# Side-chain changes in a nanobody against a PIN domain-containing protein

The target was a PIN domain-containing protein from Xanthomonadales, possibly a single domain of it. The binder, a nanobody, was modelled against a largely helical site near the target's C-terminus.

Target sequence: MSAQPPRIVLDSNVCLDLFAFQAPDLAPLLAALHSGAIEAVTDVECRAEWQRVLTYPQLKLDPAARERSLLDYDRWLRVLAHDADAQTVALPRCADPDDQKFLELALAANARWLLTRDHALLVLGRRTARAGLFEILTARAWVALRNLRGDTATPA

Starting nanobody: QVQLVESGGGLVQAGASLRLSCAASGSGLDLDPNVMGWYRQAPGKQRELVAAISIYTGGTNYADSVKGRFTISRDRAKNMVYLQMNSLKPEDTAVYYCNFILDEDYDNGGSWGQGTQVTVSS

Computed backbone of the complex, before any changes:
């Protein structure tokens, strides 16, 4: 009987790197999703942010890339229902209130990791880890702990 | 801002051992992500990550070129990270740096220390 895969929460900026930009150095993270070694989770509020982010003009996404990114997200992230404010007493406060929902999701899902590029979230990682909740890492740090083999990205 | 100071390098013969130390200091010591790495850069080459450690969980990983010879470790009480380098080869000659693995914008985030030179003669 196989154990359930550990859960992971992906901030919108990590989802952009995976699905919209297809960053080669994150290929091991994408492979872990595809193989079922990890289960990525989202909720209605985090998914709504994803939909908004894909419309930002500065990303310069053409309509096909936007549609593919929407489909990939929905294929690989499982939407969870949870009480938005339940069991948030143990969570640190994020300086960016728009990011607090990712902490709440990670707690509610019993995730092992929250991946992000946002410094406002990353600085909370020691506190969440010491509280026994989850780690907050960059996607590159997560990959480094799982795969230093192969040339994942030599900058041109 | 976090400051990183590498030490413990030197000139040694092939087959010798060295132990590198990385001291992390500065404001907000608990503000950064929990993963640190040791990198090295040989002349004319790109900086490469050779070992990584989760500060909180102790999980580690190594590049194939150093696996079995190098060991990364941490001392959370002293805010120190170490790299034990055994069975050194001339190919290990490089300046060694430690850093948090933070941000792709800076190739591995954060500011870099001056590093510590390791030279392995045959």
């Amino acid at each position: 009987m196989s154990a359930q895969p550990p859960r992971i929460v992906l901030d919108s900026n990590v989802c952009l790197d995976l699905f919209a930009f297809q960053a080669p150095d994150l290929a091991p993270l994408l492979a872990a999703l595809h193989s079922g070694a990890i289960e990525a989770v989202t909720d209605v509020e985090c998914r709504a942010e994803w939909q908004r982010v894909l419309t930002y003009p500065q990303l310069k996404l053409d309509p096909a890339a936007r549609e593919r990114s929407l489909l990939d997200y929905d294929r690989w992230l499982r939407v969870l229902a949870h009480d938005a404010d339940a069991q948030t007493v143990a969570l640190p406060r994020c300086a960016d209130p728009d990011d607090q929902k990712f902490l709440e999701l990670a707690l509610a899902a019993n995730a092992r990791w929250l991946l992000t590029r946002d410094h406002a979230l990353l600085v909370l990682g020691r506190r969440t880890a010491r509280a026994g909740l989850f780690e907050i890492l960059t996607a590159r740090a997560w990959v480094a702990l799982r795969n230093l083999r192969g040339d994942t990205a030599t900058p041109a | 801002q976090v400051q990183l100071v590498e030490s413990g390098g030197g000139l040694v013969q092939a087959g010798a051992s060295l132990r590198l130390s990385c001291a992390a200091s500065g404001s907000g010591l608990d503000l950064d992500p929990n993963v640190m790495g040791w990198y090295r850069q040989a002349p004319g080459k790109q900086r490469e990550l050779v070992a990584a450690i989760s500060i909180y969980t102790g999980g580690t990983n190594y590049a194939d070129s150093v696996k079995g010879r190098f060991t990364i470790s941490r001392d959370r009480a002293k805010n120190m990270v170490y790299l034990q380098m055994n069975s050194l080869k001339p190919e290990d000659t490089a300046v060694y740096y430690c850093n948090f693995i933070l941000d792709e914008d800076y190739d591995n985030g954060g500011s870099w220390g001056q590093g510590t030179q390791v030279t392995v003669s045959s």

Numbering runs sequentially along each chain, without an antibody scheme. Initially, binder Val35, Leu49, Asn61 and Ile101 covered a nonpolar patch formed by target Ala141, Ala144, Leu145 and Leu148, while binder Asp107 made a salt bridge with target Arg140. All structures and binding effects here were computed and would need confirming by experiment.

## I53F

I53F in CDR2 was computed to be unfavorable, so the starting nanobody remained the working design. Both isoleucine and phenylalanine only grazed target Leu145, and binder Asp32 gained contact with target Val123. These contacts did not explain the setback.

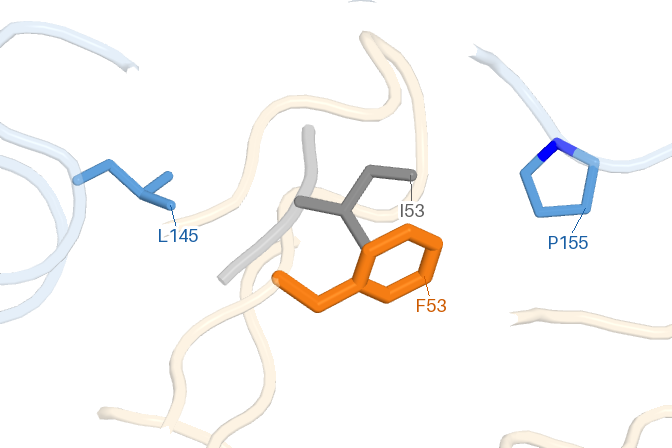
I53F near target Leu145 and Pro155, with the old side chain gray, the new one orange and target residues blue. Throughout, dashed lines are the polar contacts of just the one model drawn; the text follows the consensus of the predictions, so the two can differ.

## V35I, Y56F and G59S

Together, V35I, Y56F and G59S were computed to be strongly unfavorable. Binder Val35 in CDR1 had rested against target Ala141 and Leu145. In CDR2, Tyr56 had hydrogen-bonded to the target's Ala129 backbone, and Gly59 had skimmed target Leu145. The mutant could not be placed reliably. Crowding by isoleucine or loss of the tyrosine hydroxyl may have contributed.

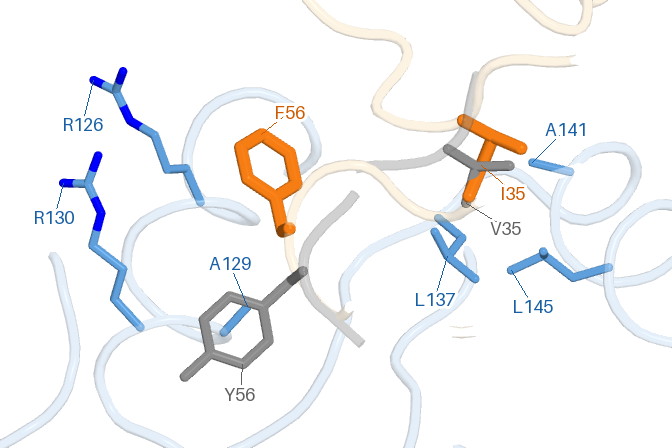
V35I and Y56F with target Ala129, Arg130, Ala141 and Leu145.

## D32G

The CDR1 change D32G was computed to be favorable and entered the working design. Aspartate had made no lasting contact, whereas the glycine backbone hydrogen-bonded to the backbone of target Val123 and Arg126. The backbones of binder Leu29 and Pro33 also bonded to target Arg126. Removing the side chain probably let the loop approach this helix more closely.

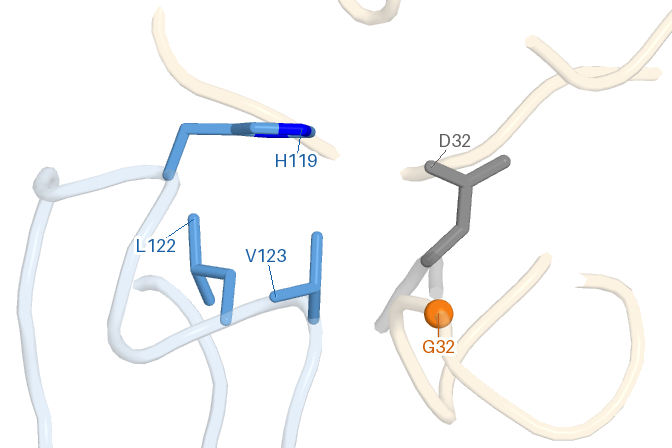
D32G beside target His119, Leu122 and Val123.

## I55T

I55T was computed to be unfavorable and was dropped. This CDR2 isoleucine had brushed target Arg126, but the smaller, polar threonine found no stable partner. Binder Ser54 lost its hydrogen bond to target Glu135, and binder Val35 and Tyr56 lost contacts too, suggesting that isoleucine helped position its neighbors.

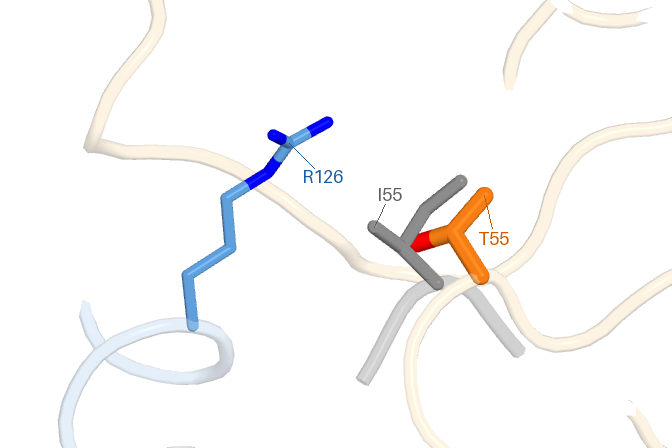
I55T near target Arg126.

## T60R, N61V and E104P

The mutant carrying T60R, N61V and E104P was computed to be highly unfavorable. In CDR2, Asn61 had hydrogen-bonded to the target's Ala144 backbone while lying against target Leu145 and Leu148. Binder Thr60 and Glu104 had made only glancing contacts. No dependable binding arrangement emerged. Valine lacks asparagine's hydrogen-bonding amide, a plausible cause that was not tested alone.

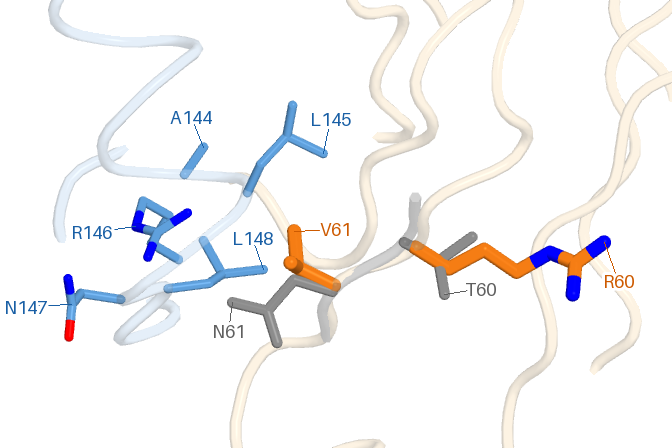
N61V and T60R laid onto the earlier design's pose, with target Ala144, Leu145 and Leu148.

## I101Y

In CDR3, I101Y was computed to be strongly unfavorable. Isoleucine had sat against target Ala141, its backbone hydrogen-bonded to target Thr138. Tyrosine met target Leu122 instead, and binder Asp103 lost a salt bridge with target Arg117. The ring probably fitted poorly where isoleucine had been, displacing the loop.

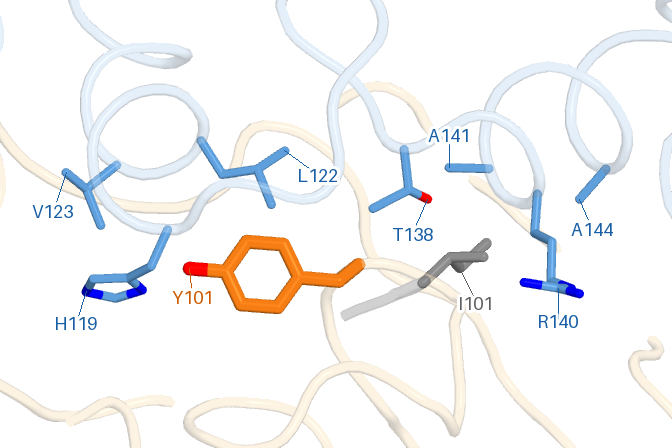
I101Y with target Leu122, Thr138, Arg140 and Ala141.

## G59S, L102G and G109P

Combining G59S, L102G and G109P was computed to be favorable, and all three were carried forward. Binder Ser59, like glycine, only skimmed target Leu145. In CDR3, Gly102 traded leucine's packing against target Thr138 for faint contacts, while position 109 remained without a steady partner.

The nanobody shifted, bringing its Pro33 and Asp103 to target His119 but giving up some CDR1 hydrogen bonds and placing its Arg76 near like-charged target Arg130. Flexible glycine and rigid proline may have reshaped CDR3, though no single change could be credited.

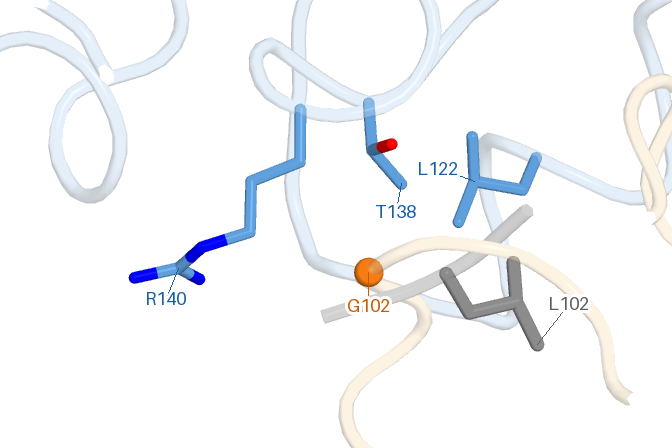
L102G near target Leu122, Thr138 and Arg140.

## D105E

D105E was computed to be roughly neutral and was not kept. Either acidic side chain in CDR3 lay against target His119. Binder Glu104 lost a backbone hydrogen bond with target Arg117 but also escaped the negative charge of target Asp118, effects that may have offset each other.

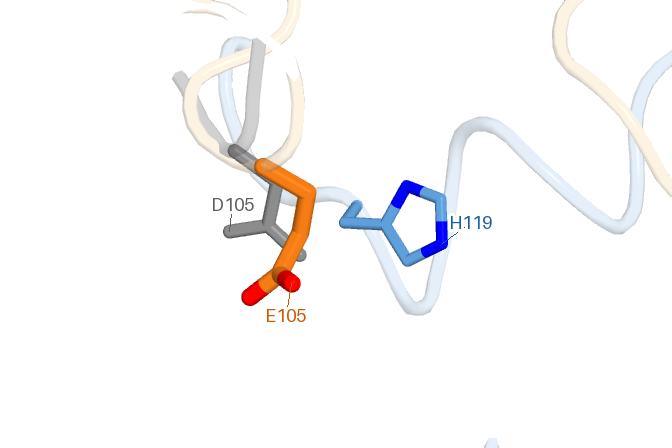
D105E beside target His119.

## P33F, D103N and P109G

P33F, D103N and the reversion P109G were computed to be unfavorable as a set. Binder Pro33 and Asp103 had both pressed against target His119 and Leu122, with aspartate hydrogen-bonding to the histidine. The pose moved, none of the new residues held a contact, and binder Ile101 lost its backbone bond to target Thr138. Releasing the helix around target His119 was a possible cause.

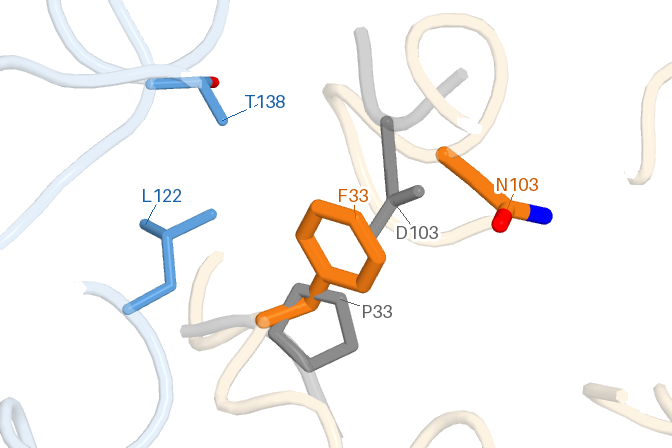
D103N and P33F near target Leu122 and Thr138, with the old binder laid onto the new pose.

## P33V, S59R and G110D

The net effect of P33V, S59R and G110D was computed to be negligible, leaving the working design unchanged. Binder Val33 met target His119 and Leu122 more loosely than proline had, while binder Arg59 reached the target's Leu145 backbone with a hydrogen bond. Position 110 in CDR3 stayed unengaged. The new bond may have compensated for the looser packing.

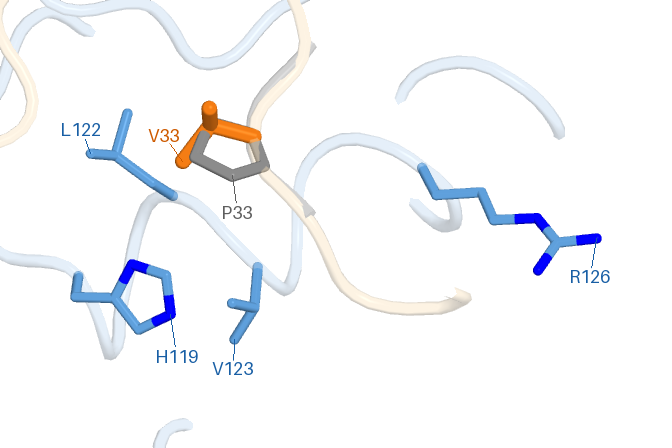
P33V with target His119, Leu122, Val123 and Arg126.

## I101Y alongside Gly102 and Pro109

Repeated in the altered CDR3, I101Y was again computed to be strongly unfavorable. Isoleucine had contacted target Arg140 and Ala141 and bonded through its backbone to target Thr138, but the tyrosine mutant had no reliable placement. A neighboring glycine apparently did not make room for the ring.

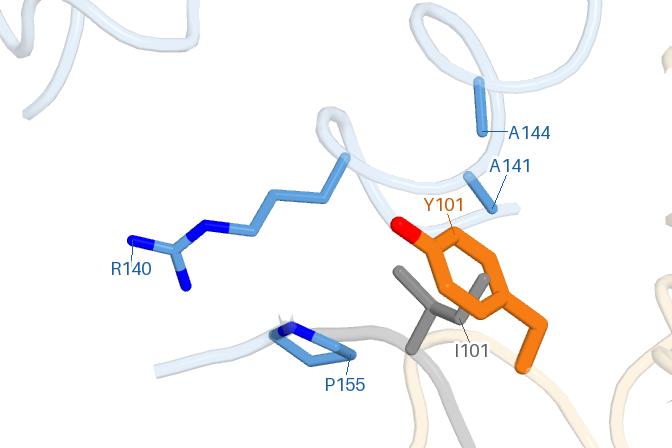
I101Y near target Arg140, Ala141 and Ala144.

## N108D

N108D was computed to be essentially neutral and was set aside. Neither residue at this CDR3 position engaged the target consistently, which probably explained why the added charge mattered little.

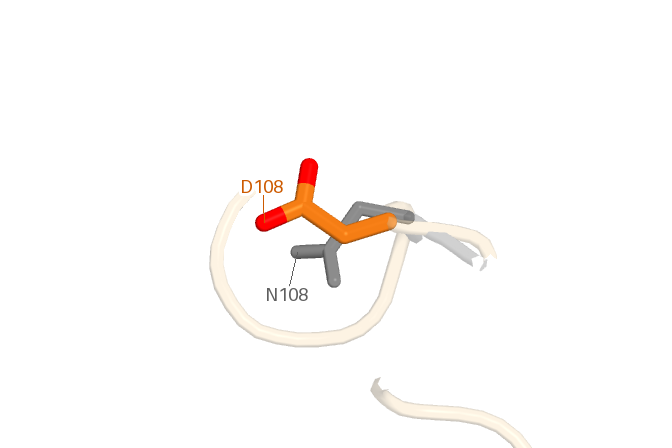
N108D, with no target residue close enough to draw.

## D30L

The CDR1 change D30L was also computed to be about neutral and was not adopted. A hydrogen bond from the aspartate's backbone to target Arg126 gave way to leucine packing against that arginine, apparently an even exchange.

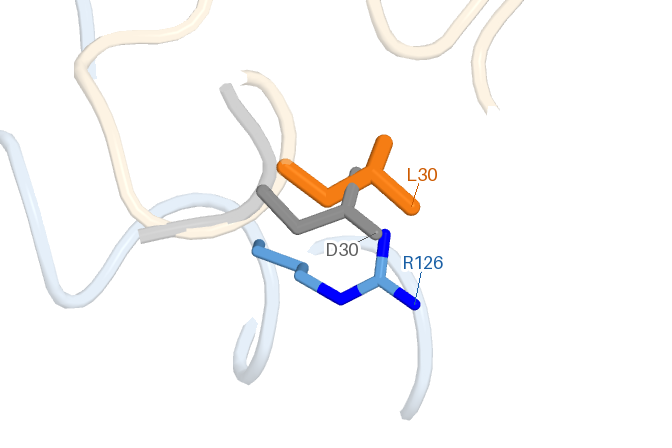
D30L beside target Arg126.

## D30Q, G32E and I53P

D30Q, G32E and I53P were jointly computed to be highly unfavorable. The backbones of binder Asp30 and Gly32 had bonded to target Arg126, and binder Ile53 had grazed target Leu145. The mutant's position on the target was left uncertain. Glutamate may have obstructed CDR1, or proline, which lacks a backbone NH, may have distorted CDR2.

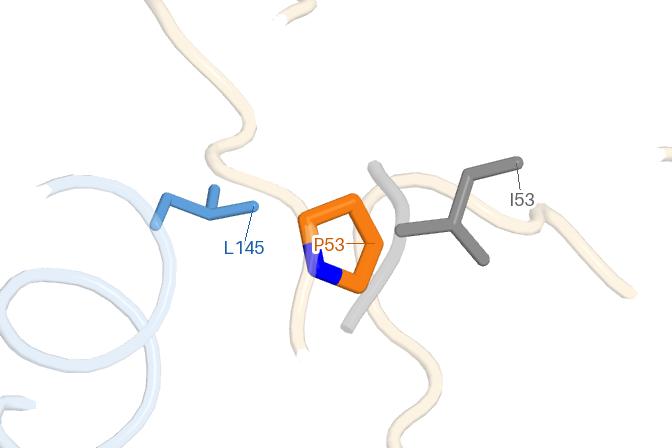
I53P laid onto the earlier design's pose, near target Leu145.

## P33L, D103F and D105E

The mutant with P33L, D103F and D105E was computed to be favorable and became the working design. Binder Phe103 replaced aspartate's hydrogen bond to target His119 with packing against His119 and Thr138. Binder Glu105 now hydrogen-bonded to that histidine, which binder Leu33 touched more lightly than proline had.

In the shifted pose, binder Leu31 and Asn34 gained hydrogen bonds to target His119 and Ile136, respectively, while binder Ile101 lost its bond to target Thr138 and its packing against target Arg140 and Ala141. An aromatic ring and a longer acid plausibly suited the histidine. D105E alone had been neutral, so the gain appeared to need at least one of the other changes.

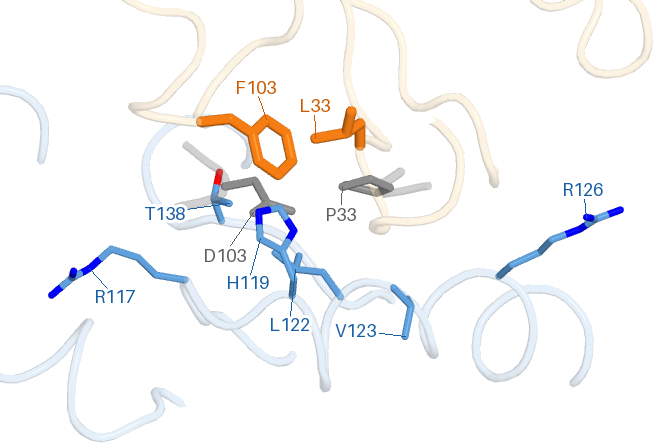
D103F and P33L with target His119, Leu122 and Thr138.

## G32D, G102Y and E105D

G102Y with the reversions G32D and E105D was computed to be strongly unfavorable. Binder Gly32 had skirted target Leu122 and Val123, the binder's Gly102 backbone had bonded to target Thr138, and binder Glu105 to target His119. No convincing complex was predicted. Side chains replacing the glycines may have blocked close approach, and the shorter acid may have fallen short of the histidine.

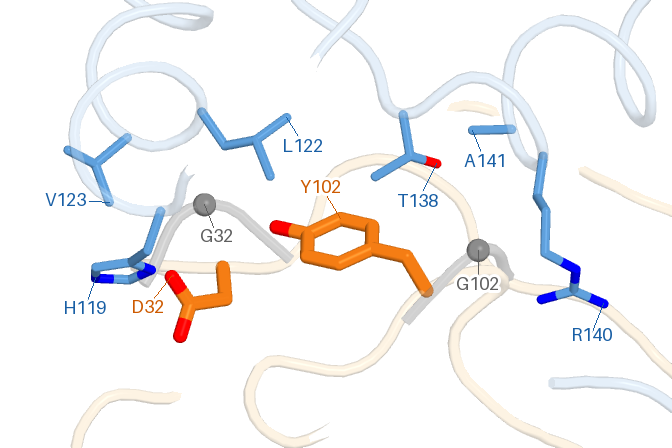
G102Y and G32D with target His119, Leu122, Val123 and Thr138.

## I101V

Although it removed just one carbon, I101V was computed to be highly unfavorable. Binder Ile101 had nestled against target Ala144, which valine scarcely reached. Binder Leu31 and Glu105 lost their hydrogen bonds to target His119, and binder Phe103 left target Thr138. With tyrosine also disfavored, isoleucine's particular size and shape seemed to steady the wider interface.

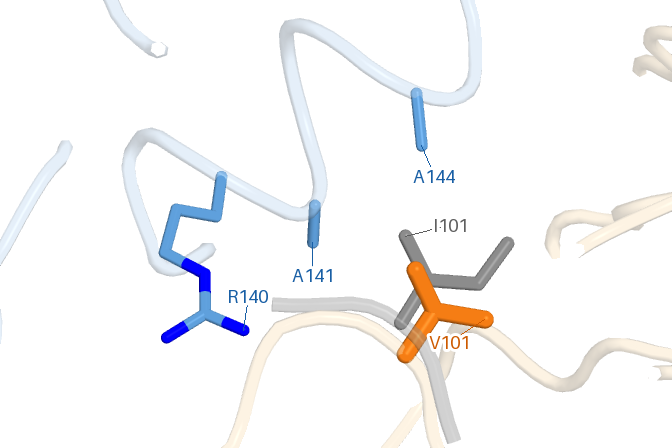
I101V near target Arg140, Ala141 and Ala144.

## G32L, S54N and T57S

The combination of G32L, S54N and T57S was computed to be strongly unfavorable. Binder Leu32 lacked even glycine's light contacts. In CDR2, Asn54 gained a hydrogen bond to target Glu135, while Ser57 lost the one threonine had made. Backbone bonds from binder Leu31 and Gly102 disappeared, and binder Asn61 switched its bond from target Ala144 to Leu145. Bulk at position 32 may have unsettled the fit, but its effect was not isolated.

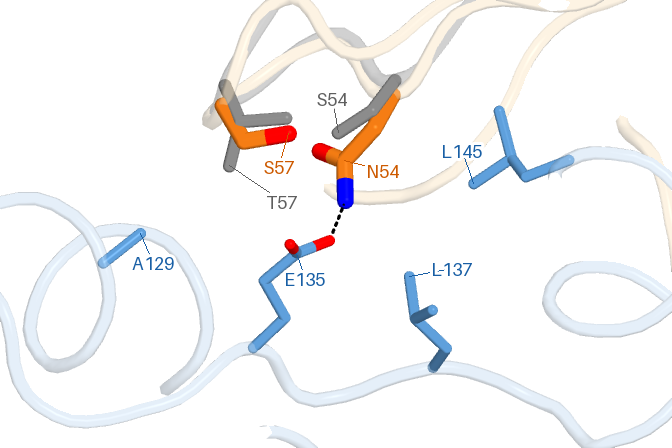
T57S and S54N with target Ala129, Glu135, Leu137 and Leu145.

## The resulting design

The best design carried D32G, P33L, G59S, L102G, D103F, D105E and G109P, and was computed to be far more favorable than the start, with a confidently predicted interface.

Final sequence: QVQLVESGGGLVQAGASLRLSCAASGSGLDLGLNVMGWYRQAPGKQRELVAAISIYTGSTNYADSVKGRFTISRDRAKNMVYLQMNSLKPEDTAVYYCNFIGFEEYDNPGSWGQGTQVTVSS

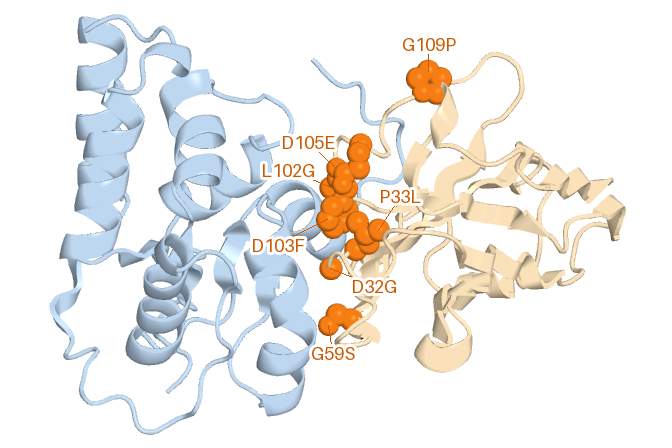
The final complex, with the target pale blue, the binder pale orange and side chains that differ from the start as orange spheres.

## What this target wants from a binder

The predictions favored close-fitting aliphatic side chains over the target's alanine and leucine patch, most clearly binder Ile101, accompanied by Val35 and Leu49. Polar binder residues surrounded them: Asn61 bonded to the target's Ala144 backbone, Asn34 to its Ile136 backbone, Thr57 to its Glu135 and Asp107 to its Arg140. These polar roles rested on modelled contacts, as none was tested singly.

Glycine was favored at binder position 32 and, within a combination, at 102, probably because it let the loops approach the target. Near target His119, the preferred combination included an aromatic residue at binder position 103 and glutamate at 105.

The predictions argued against tyrosine or valine at binder position 101, phenylalanine at 53 and threonine at 55. With less certainty about the individual causes, they also disfavored replacing Gly32 or Gly102 with bulky residues and removing the hydrogen-bonding groups of binder Tyr56 or Asn61.